# Side-chain substitutions in a nanobody modelled against a Geobacter chagasin-domain protein

The target was the proteinase inhibitor I42 chagasin domain-containing protein of Geobacter pickeringii, or possibly one domain of it.

Target sequence: MRLAVGETHRLRLTGRGSAGYGWEMSVTGDGEAVRVTKEFLPLPPTLPTGGPLPPGYSRDEEVVITALAPGTATVRLVQRRAWEREKPPLKELLLGVRVTGRAGGAD

Starting nanobody, numbered sequentially along the chain: DVQLQESGGGLVQAGGSLRLSCAASGSISSFLSLGWWRQAPGKEREFVARIYRDGEPYLADSVKGRFTISIDSAENTLALQMNRLKPEDTAVYYCFAYRDQNYWGQGTQVTVSS

Folding the sequences together gives this model.
């Protein structure tokens, strides 16, 4: 993907935390080109708020990639159980990011 | 660099109580969720309890009503209060913190004798 400085990209990750899976993220390349944050998404409106989650329910997550400086980076996201290091991950995503200087605005 | 250290494990008779604590090297509020897992000999690691930064605690059915998970922000610790302990609660208990990855404590042994 290509981002100008100041732009963001958002990605939804399907959660499986009830089964012990987490999303691990790492950044390689120009680590100062991007900032990557991850948060749990709010519960869907079809679920009760303020009470315990249903048995086996797993919260989805959102990754936000913010372009900070010109450069290239790769964001790696793997879904695995932390104690199963010798197993392949359940899912793996590799996101190539090219950050360019601020482009002229398009209105 | 995240380091987690459990304490409070030990030997207790059935029906007794223990309180586990987990100290984090960084601010505990920086994690998206924290929790406890346990592993008995010859078994897979089993979920016990989790607390979300923005949500309510969630406990496994096997410990619901007996265990309570909490955060002490002033002491920067995660706690697990374990009441009415049963022999089947015998396991190594691991503190767990989740952010950019899963961080894992070294574990503390809990042994419940009949």
């Amino acid at each position: 993907m290509r981002l100008a400085v100041g732009e963001t990209h958002r990605l939804r990750l399907t959660g499986r935390g009830s089964a012990g899976y987490g999303w691990e993220m790492s950044v390689t390349g120009d680590g100062e080109a991007v900032r990557v944050t991850k948060e749990f998404l709010p519960l869907p409106p079809t679920l009760p708020t303020g009470g315990p989650l249903p048995p086996g329910y797993s919260r989805d997550e959102e990754v936000v990639i913010t372009a900070l400086a010109p450069g290239t980076a790769t964001v790696r996201l793997v879904q695995r159980r932390a104690w199963e290091r010798e197993k392949p991950p359940l899912k793996e995503l590799l996101l190539g990011v090219r950050v360019t200087g601020r482009a002229g605005g398009a209105d | 660099d995240v380091q987690l250290q459990e304490s409070g494990g030990g030997l207790v008779q059935a029906g007794g109580s223990l309180r586990l604590s987990c100290a984090a090297s960084g601010s505990i509020s920086s994690f998206l969720s924290l929790g406890w897992w346990r592993q008995a000999p010859g078994k897979e690691r089993e979920f016990v309890a989790r607390i979300y930064r923005d949500g309510e605690p969630y406990l496994a059915d096997s410990v619901k009503g007996r265990f309570t998970i909490s955060i002490d922000s002033a002491e920067n610790t995660l706690a697990l209060q374990m009441n009415r302990l049963k022999p089947e609660d015998t396991a190594v208990y691991y503190c767990f913190a989740y952010r950019d990855q899963n961080y894992w404590g070294q574990g503390t042994q809990v042994t419940v004798s009949s």

All structures and binding outcomes described here were computed by structure prediction, and none was measured.

## 1. Binder position 102

The first candidate carried p.Asn102Arg in CDR3 and was expected to hurt binding severely relative to the template, the best design so far, which here was the starting nanobody. Asn102 had only grazed target Gly22, Arg80 and Ala82, yet the candidate could not be placed reliably on the target. A long cation near target Arg80 may have caused repulsion or crowding.

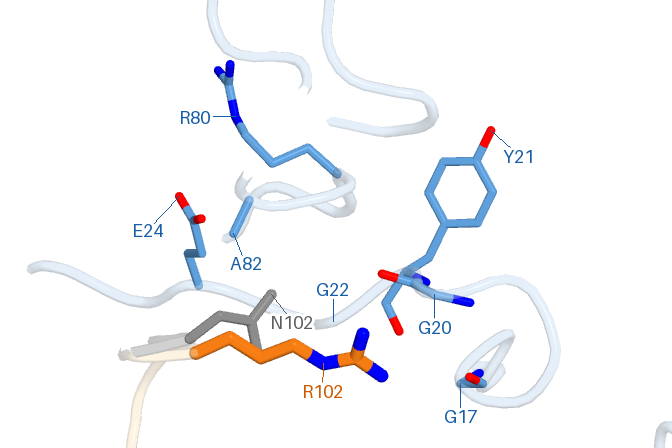
The p.Asn102Arg candidate is overlaid on the template pose near target Gly22, Arg80 and Ala82, with the old side chain gray, the new one orange and target residues blue. Each close-up shows one of several predicted models, with close polar atoms joined by dashes; the text counts only contacts that most of the models share.

## 2. Binder position 52

With p.Tyr52Ile in CDR2, the candidate underperformed the template in silico by a wide margin. Tyr52 had rested against target Phe40, Leu53 and Arg59, and no dependable binding mode emerged without it. Isoleucine is hydrophobic but short and β-branched, so it probably could not span the surface that the flat ring had covered.

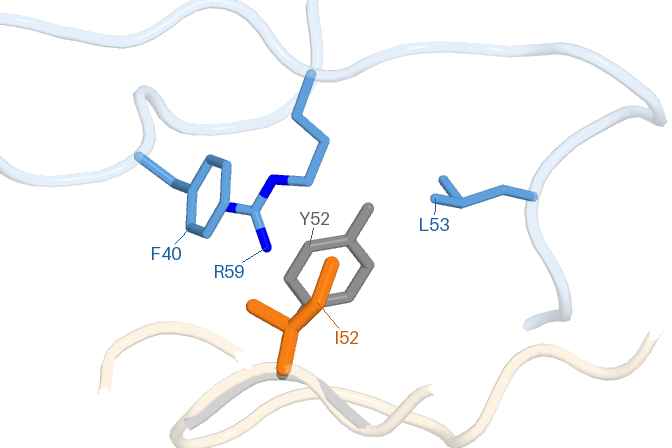
Here p.Tyr52Ile is overlaid on the template pose beside target Phe40, Leu53 and Arg59.

## 3. Binder positions 53 and 102

Combining p.Arg53Ser in CDR2 with p.Asn102Ala in CDR3 was expected to hurt greatly. Binder Arg53 had formed a salt bridge with target Glu39, which a small, neutral serine cannot reproduce, whereas Asn102 had been marginal to the interface. The lost charge pair was a plausible cause, but the predicted complex was too uncertain to interpret, and alanine may also have contributed.

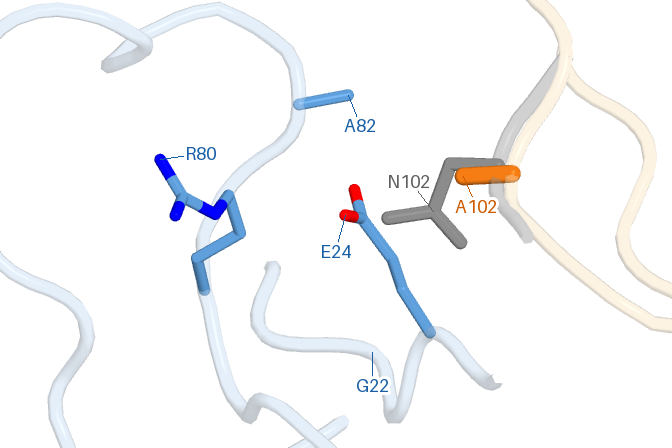
The p.Asn102Ala site is overlaid on the template pose near target Gly22, Glu24, Arg80 and Ala82.

## 4. Binder positions 53 and 98

A candidate bearing p.Arg53Tyr in CDR2 and p.Tyr98Glu in CDR3 underperformed heavily in silico. Tyr98 had packed against target Gly22, Phe40 and Glu61 while hydrogen bonding to Lys38, Glu61 and the Trp23 backbone. Glutamate removed that ring and would have brought a negative charge close to target Glu61, while tyrosine at 53 gave up the salt bridge to target Glu39. Either change could have explained the absence of a credible pose.

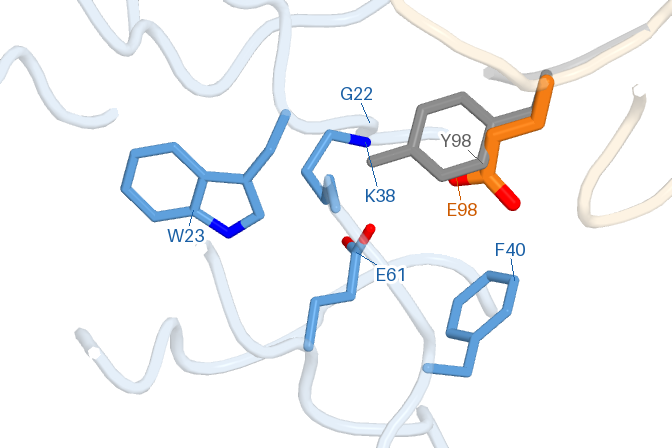
The p.Tyr98Glu site is overlaid on the template pose among target Gly22, Trp23, Lys38, Phe40 and Glu61.

## 5. Binder position 32

The single CDR1 substitution p.Leu32Phe was expected to hurt considerably. Leu32 had lain against the target strand comprising Lys38, Glu39 and Phe40, and the phenylalanine candidate had no well-defined position on the target. Since both residues are nonpolar, the site appeared sensitive to shape, with a rigid ring perhaps fitting less readily than leucine.

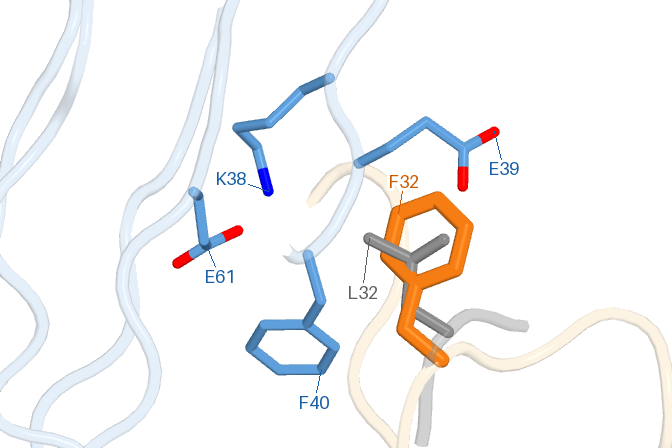
This view shows p.Leu32Phe beside target Lys38, Glu39, Phe40 and Glu61.

## 6. Binder position 53

Introduced alone in CDR2, p.Arg53Pro underperformed the template drastically in silico. Proline could not maintain the salt bridge with target Glu39, and the modelled docking became unreliable. This suggested that the arginine mattered, although proline also restricts the backbone, so loop distortion could not be separated from loss of charge.

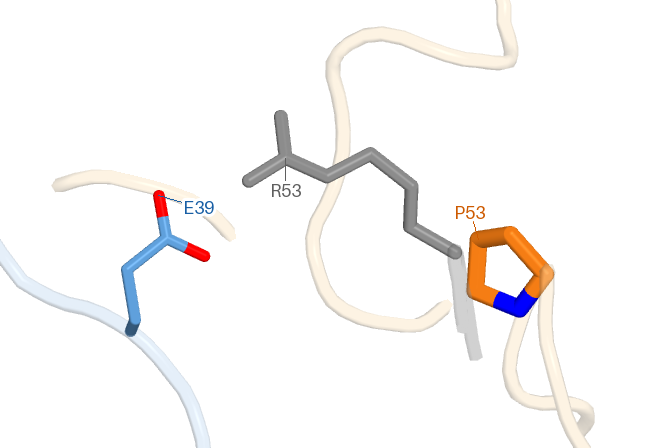
The p.Arg53Pro site is drawn with target Glu39.

## 7. Binder positions 98 and 101

Two CDR3 substitutions, p.Tyr98Arg and p.Gln101Asn, were together expected to hurt badly. The candidate yielded no trustworthy arrangement from which to read new contacts. Arginine could in principle pair with target Glu61, but it lacks the phenol ring that had packed there and might be repelled by target Lys38. Asparagine also shortened the side chain that had rested on target Glu24, leaving the cause unresolved.

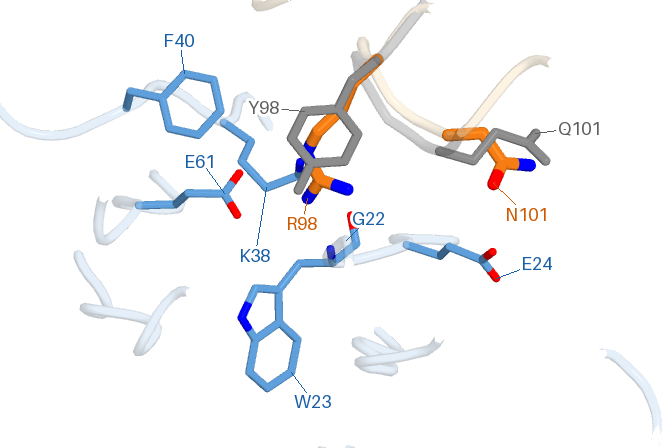
Both p.Tyr98Arg and p.Gln101Asn are overlaid on the template pose near target Trp23, Glu24, Lys38, Phe40 and Glu61.

## 8. Binder positions 32 and 58

The pairing of p.Leu32Thr in CDR1 with p.Tyr58Pro in CDR2 strongly underperformed in silico. Tyr58 had packed against target Leu53 and hydrogen bonded to the backbone of Gly56 in the same loop. Proline offers neither that reach nor a hydrogen-bond donor, and threonine presents less nonpolar surface than leucine to the target's Phe40 strand. No convincing complex was obtained, and the two effects could not be separated.

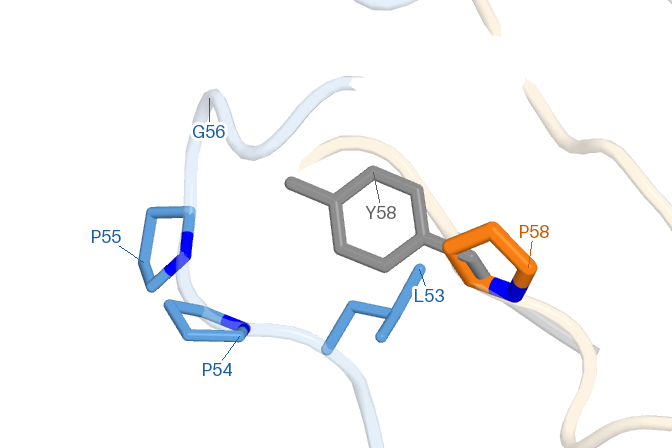
The p.Tyr58Pro site is overlaid on the template pose beside target Leu53, Pro54, Pro55 and Gly56.

## 9. Binder position 52

On its own, p.Tyr52Leu in CDR2 was expected to hurt substantially. Like isoleucine, leucine left the binder without a reliable pose, so β-branching alone could not account for the earlier result. The patch formed by target Phe40, Leu53 and Arg59 seemed to need more than hydrophobicity, perhaps a broad face able to meet both a phenyl ring and a guanidinium group.

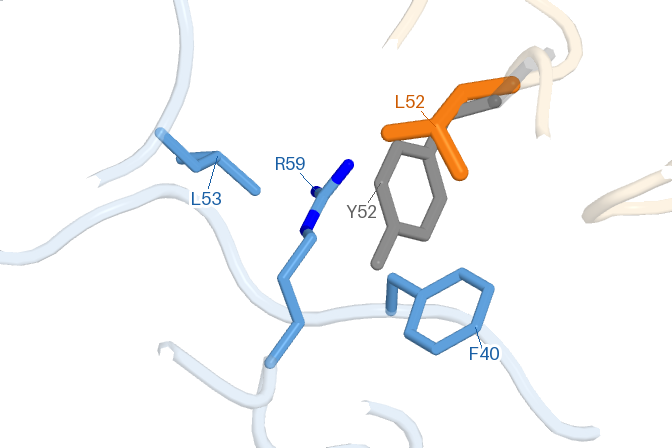
Here p.Tyr52Leu is overlaid on the template pose next to target Phe40, Leu53 and Arg59.

## 10. Binder positions 52 and 54

The CDR2 substitutions p.Tyr52Glu and p.Asp54Arg plainly underperformed the template in silico, though less severely than the preceding candidates. Glu52 still touched target Phe40 and formed a salt bridge with target Arg59, but the packing on target Leu53 was lost. Asp54 had been the original partner of that arginine, and Arg54 made no persistent contact. Binder Gln101 meanwhile gained a hydrogen bond to the backbone of target Met25. Relocating the salt bridge may have preserved the pose without compensating for the missing ring.

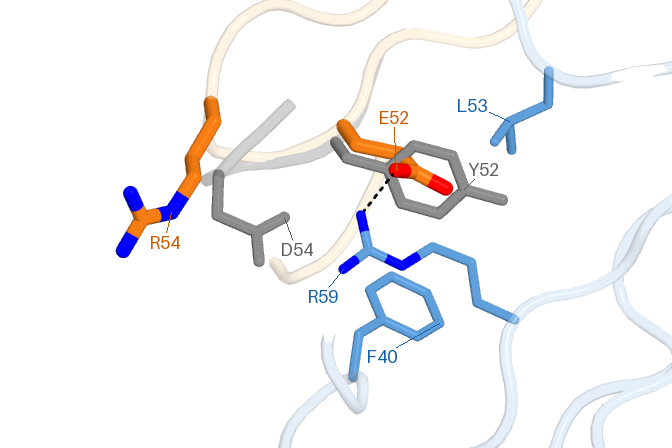
The substitutions p.Tyr52Glu and p.Asp54Arg appear with target Phe40, Leu53 and Arg59.

## 11. Binder positions 33 and 98

Together, p.Ser33Gly in CDR1 and p.Tyr98Trp in CDR3 were expected to hurt sharply. Glycine removed the small side chain that had touched target Phe40. Tryptophan kept position 98 aromatic, but it is bulkier and lacks the hydroxyl that probably engaged target Lys38 and Glu61. The binder's placement became uncertain, and neither substitution could be singled out.

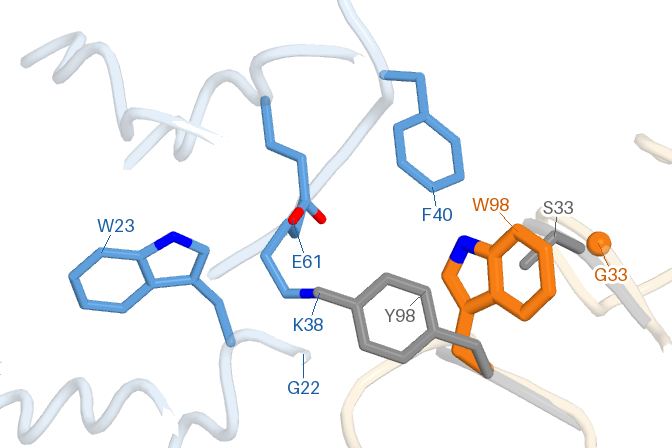
Both p.Ser33Gly and p.Tyr98Trp are overlaid on the template pose near target Gly22, Trp23, Lys38, Phe40 and Glu61.

## 12. Binder positions 52 and 58

Carrying p.Tyr52Pro and p.Tyr58Phe in CDR2, this candidate underperformed markedly in silico. Proline took away the ring lying on target Phe40, Leu53 and Arg59, while phenylalanine removed the hydroxyl that presumably bonded to the target Gly56 backbone. No stable docking was predicted. Given the single substitutions at 52, proline could have sufficed, so little was learned about Phe58.

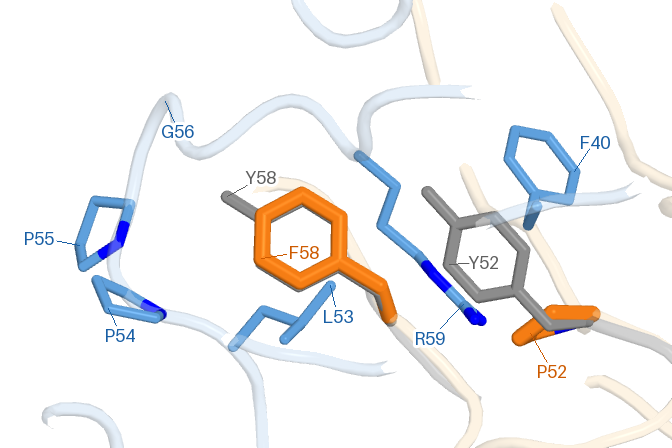
The pair p.Tyr52Pro and p.Tyr58Phe is overlaid on the template pose by target Phe40, Leu53, Gly56 and Arg59.

## 13. Binder positions 52 and 58

At the same positions, p.Tyr52Phe with p.Tyr58Thr was expected to hurt profoundly. Phenylalanine retained the ring at 52 and lost only the hydroxyl, while threonine was probably too short to reach target Leu53 and Gly56 as Tyr58 had. The resulting pose was unreliable. An aromatic residue at 52 thus did not guarantee a good design, although Phe52 was never tested alone.

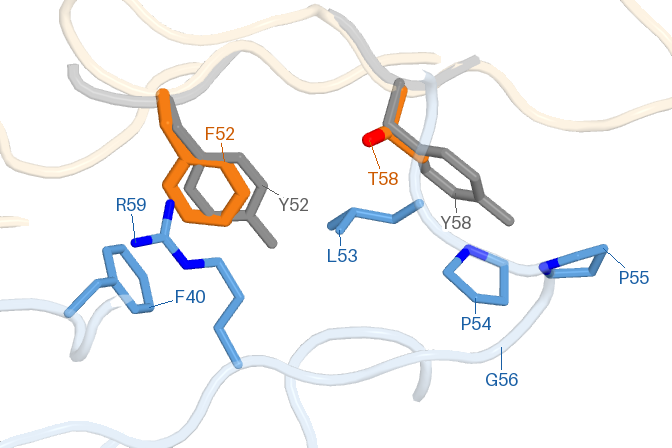
The pair p.Tyr52Phe and p.Tyr58Thr is overlaid on the template pose by target Phe40, Leu53, Gly56 and Arg59.

## 14. Binder position 101

The CDR3 substitution p.Gln101Phe was expected to help, and this candidate became the template. Gln101 had packed against target Glu24, and Phe101 kept that contact while extending to target Arg85. An aromatic ring can lie along the methylene groups of long charged side chains and interact favorably with a guanidinium group. The broader packing surface was therefore a likely source of the predicted gain.

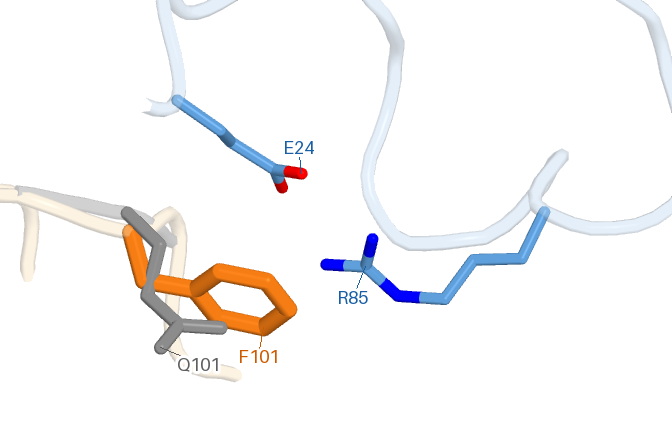
This view shows p.Gln101Phe with target Glu24 and Arg85.

## 15. Binder positions 32 and 33

Adding p.Leu32Tyr and p.Ser33Leu to CDR1 gave a candidate that greatly underperformed the Phe101 template in silico. In the template, Leu32 touched target Glu39 and Phe40, and Ser33 also met Phe40. Enlarging both left the binding mode undetermined. As with Phe32, crowding against this strand was a reasonable explanation, though the share due to Leu33 was unknown.

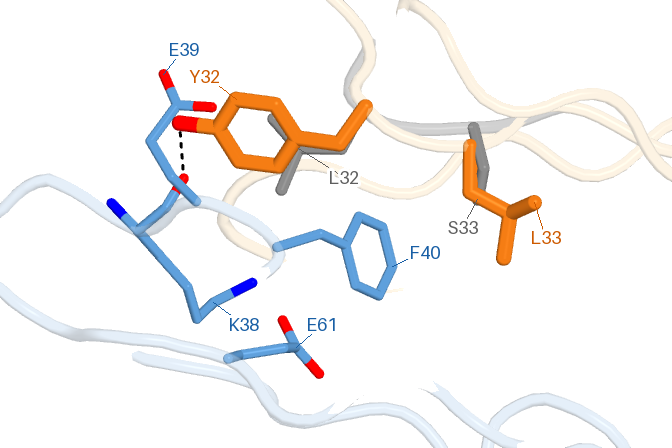
The substitutions p.Leu32Tyr and p.Ser33Leu appear beside target Lys38, Glu39, Phe40 and Glu61.

## 16. Binder positions 32 and 98

The combination of p.Leu32Glu in CDR1 and p.Tyr98Arg in CDR3 was expected to hurt severely. The binder adopted a different pose, in which Glu32 left target Glu39 and Phe40 for a salt bridge with target Arg59. Arg98 abandoned the tyrosine's site around target Trp23, Lys38 and Glu61, instead packing on target Gly50 and Leu53 and hydrogen bonding to the Pro48 and Gly51 backbones. These contacts with a probably flexible loop seemed a poor exchange for the original ones on the strands.

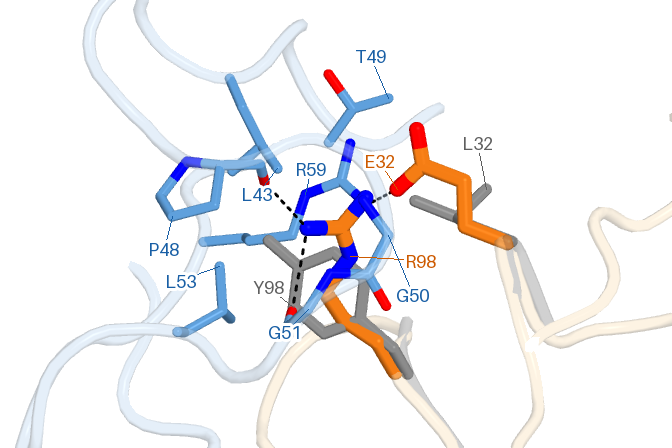
The template is superposed on the p.Leu32Glu and p.Tyr98Arg candidate near target Pro48, Gly50, Gly51, Leu53 and Arg59.

## 17. Binder position 59

With p.Leu59Val in CDR2, the candidate performed on a par with the template in silico and was not carried forward. Neither leucine nor valine made a lasting target contact here, consistent with tolerance of a conservative exchange. Elsewhere, binder Tyr52 gained packing on target Leu53, and the backbone of binder Asn102 hydrogen bonded to target Glu24, without evident benefit.

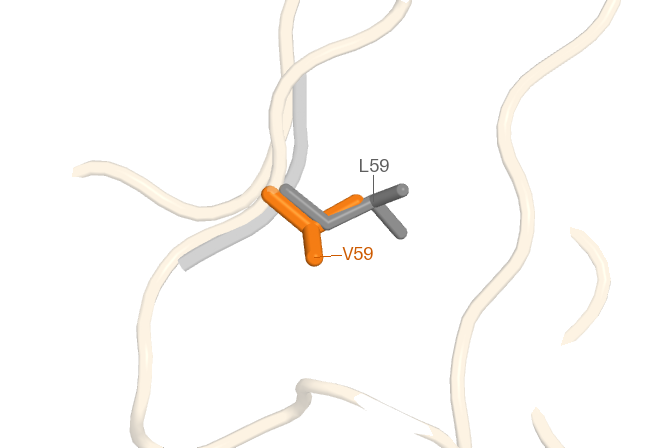
The p.Leu59Val site is shown, with no target residue near enough to draw.

## 18. Binder positions 57 and 58

The adjacent CDR2 substitutions p.Pro57Arg and p.Tyr58Met outperformed the template in silico, and both joined Phe101 in the new template. Pro57 had made no consistent contact, whereas Arg57 formed a main-chain hydrogen bond with the backbone of target Leu53. Met58 kept the tyrosine's packing on that leucine and also reached target Tyr57. Binder Tyr52 and Glu56 gained contacts with target Leu53 as well, and Glu56 additionally met target Leu43.

Replacing proline frees a backbone amide, so any benefit at 57 may have owed little to arginine's charge. Flexible, nonpolar methionine may in turn have let CDR2 settle closer to the target loop. Neither substitution was tested alone, so the credit belonged to the pair.

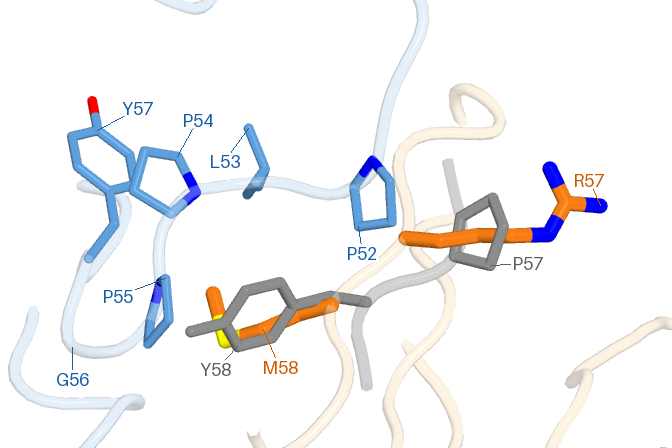
The substitutions p.Pro57Arg and p.Tyr58Met are drawn along the target loop from Pro52 to Tyr57, including Leu53.

## 19. Binder position 56

The CDR2 substitution p.Glu56Leu was expected neither to help nor to hurt appreciably, and the template was retained. Glu56 had packed against target Leu43 and Leu53, while Leu56 touched only Leu43. A nonpolar residue might seem better suited to two leucines, but the methylene groups of glutamate apparently served equally well.

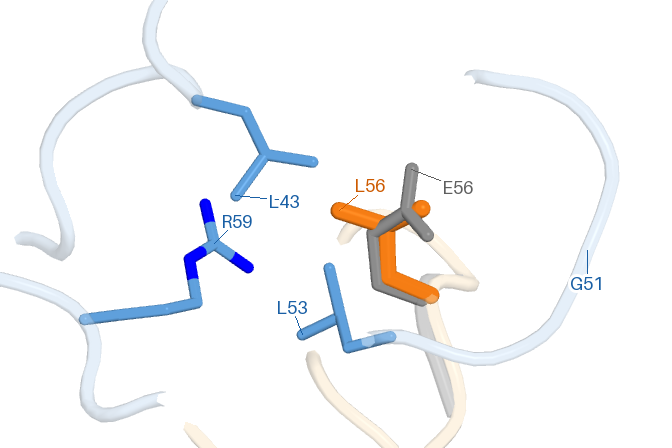
This view shows p.Glu56Leu among target Leu43, Gly51, Leu53 and Arg59.

## The final design and what the target favored

The best design overall was candidate 18, carrying p.Pro57Arg, p.Tyr58Met and p.Gln101Phe. It far outperformed the starting nanobody in silico, and its interface was predicted with confidence.

Final sequence: DVQLQESGGGLVQAGGSLRLSCAASGSISSFLSLGWWRQAPGKEREFVARIYRDGERMLADSVKGRFTISIDSAENTLALQMNRLKPEDTAVYYCFAYRDFNYWGQGTQVTVSS

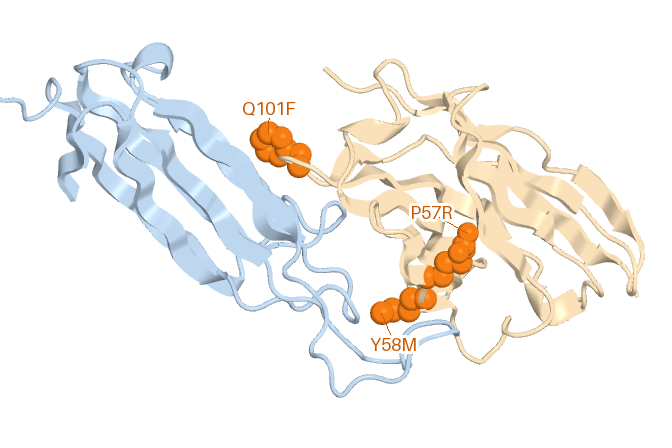
The whole final complex is shown with the target pale blue, the binder pale orange and the side chains that differ from the start as orange spheres.

The predictions favored preserving the binder residues around target Phe40. These were Tyr98, which combined ring packing with hydrogen bonds to target Trp23, Lys38 and Glu61; Tyr52, which spanned target Phe40, Leu53 and Arg59; and the medium-sized, aliphatic Leu32 beside a small Ser33. Positive Arg53 and negative Asp54 complemented target Glu39 and Arg59, respectively. The evidence for Tyr98, Ser33 and Asp54 came only from paired substitutions.

Several supporting contacts were never varied. The backbones of binder Arg99 and Asp100 bonded to target Lys38 and Met25, and binder Arg50 to the target Gly17 backbone. Framework residues Trp37, Arg45 and Trp104 packed around target Trp83.

Predicted gains came from the margins of this core. The models favored phenylalanine at 101 over target Glu24, although its contact with target Arg85 did not persist in the final complex. They also favored an available backbone amide at 57 together with a flexible hydrophobic side chain at 58, both facing target Leu53. Positions 56 and 59 tolerated the exchanges tried. The predictions argued against aliphatic replacements for Tyr52, aromatic bulk at 32, arginine at 102, and any candidate that gave up Arg53 or Tyr98.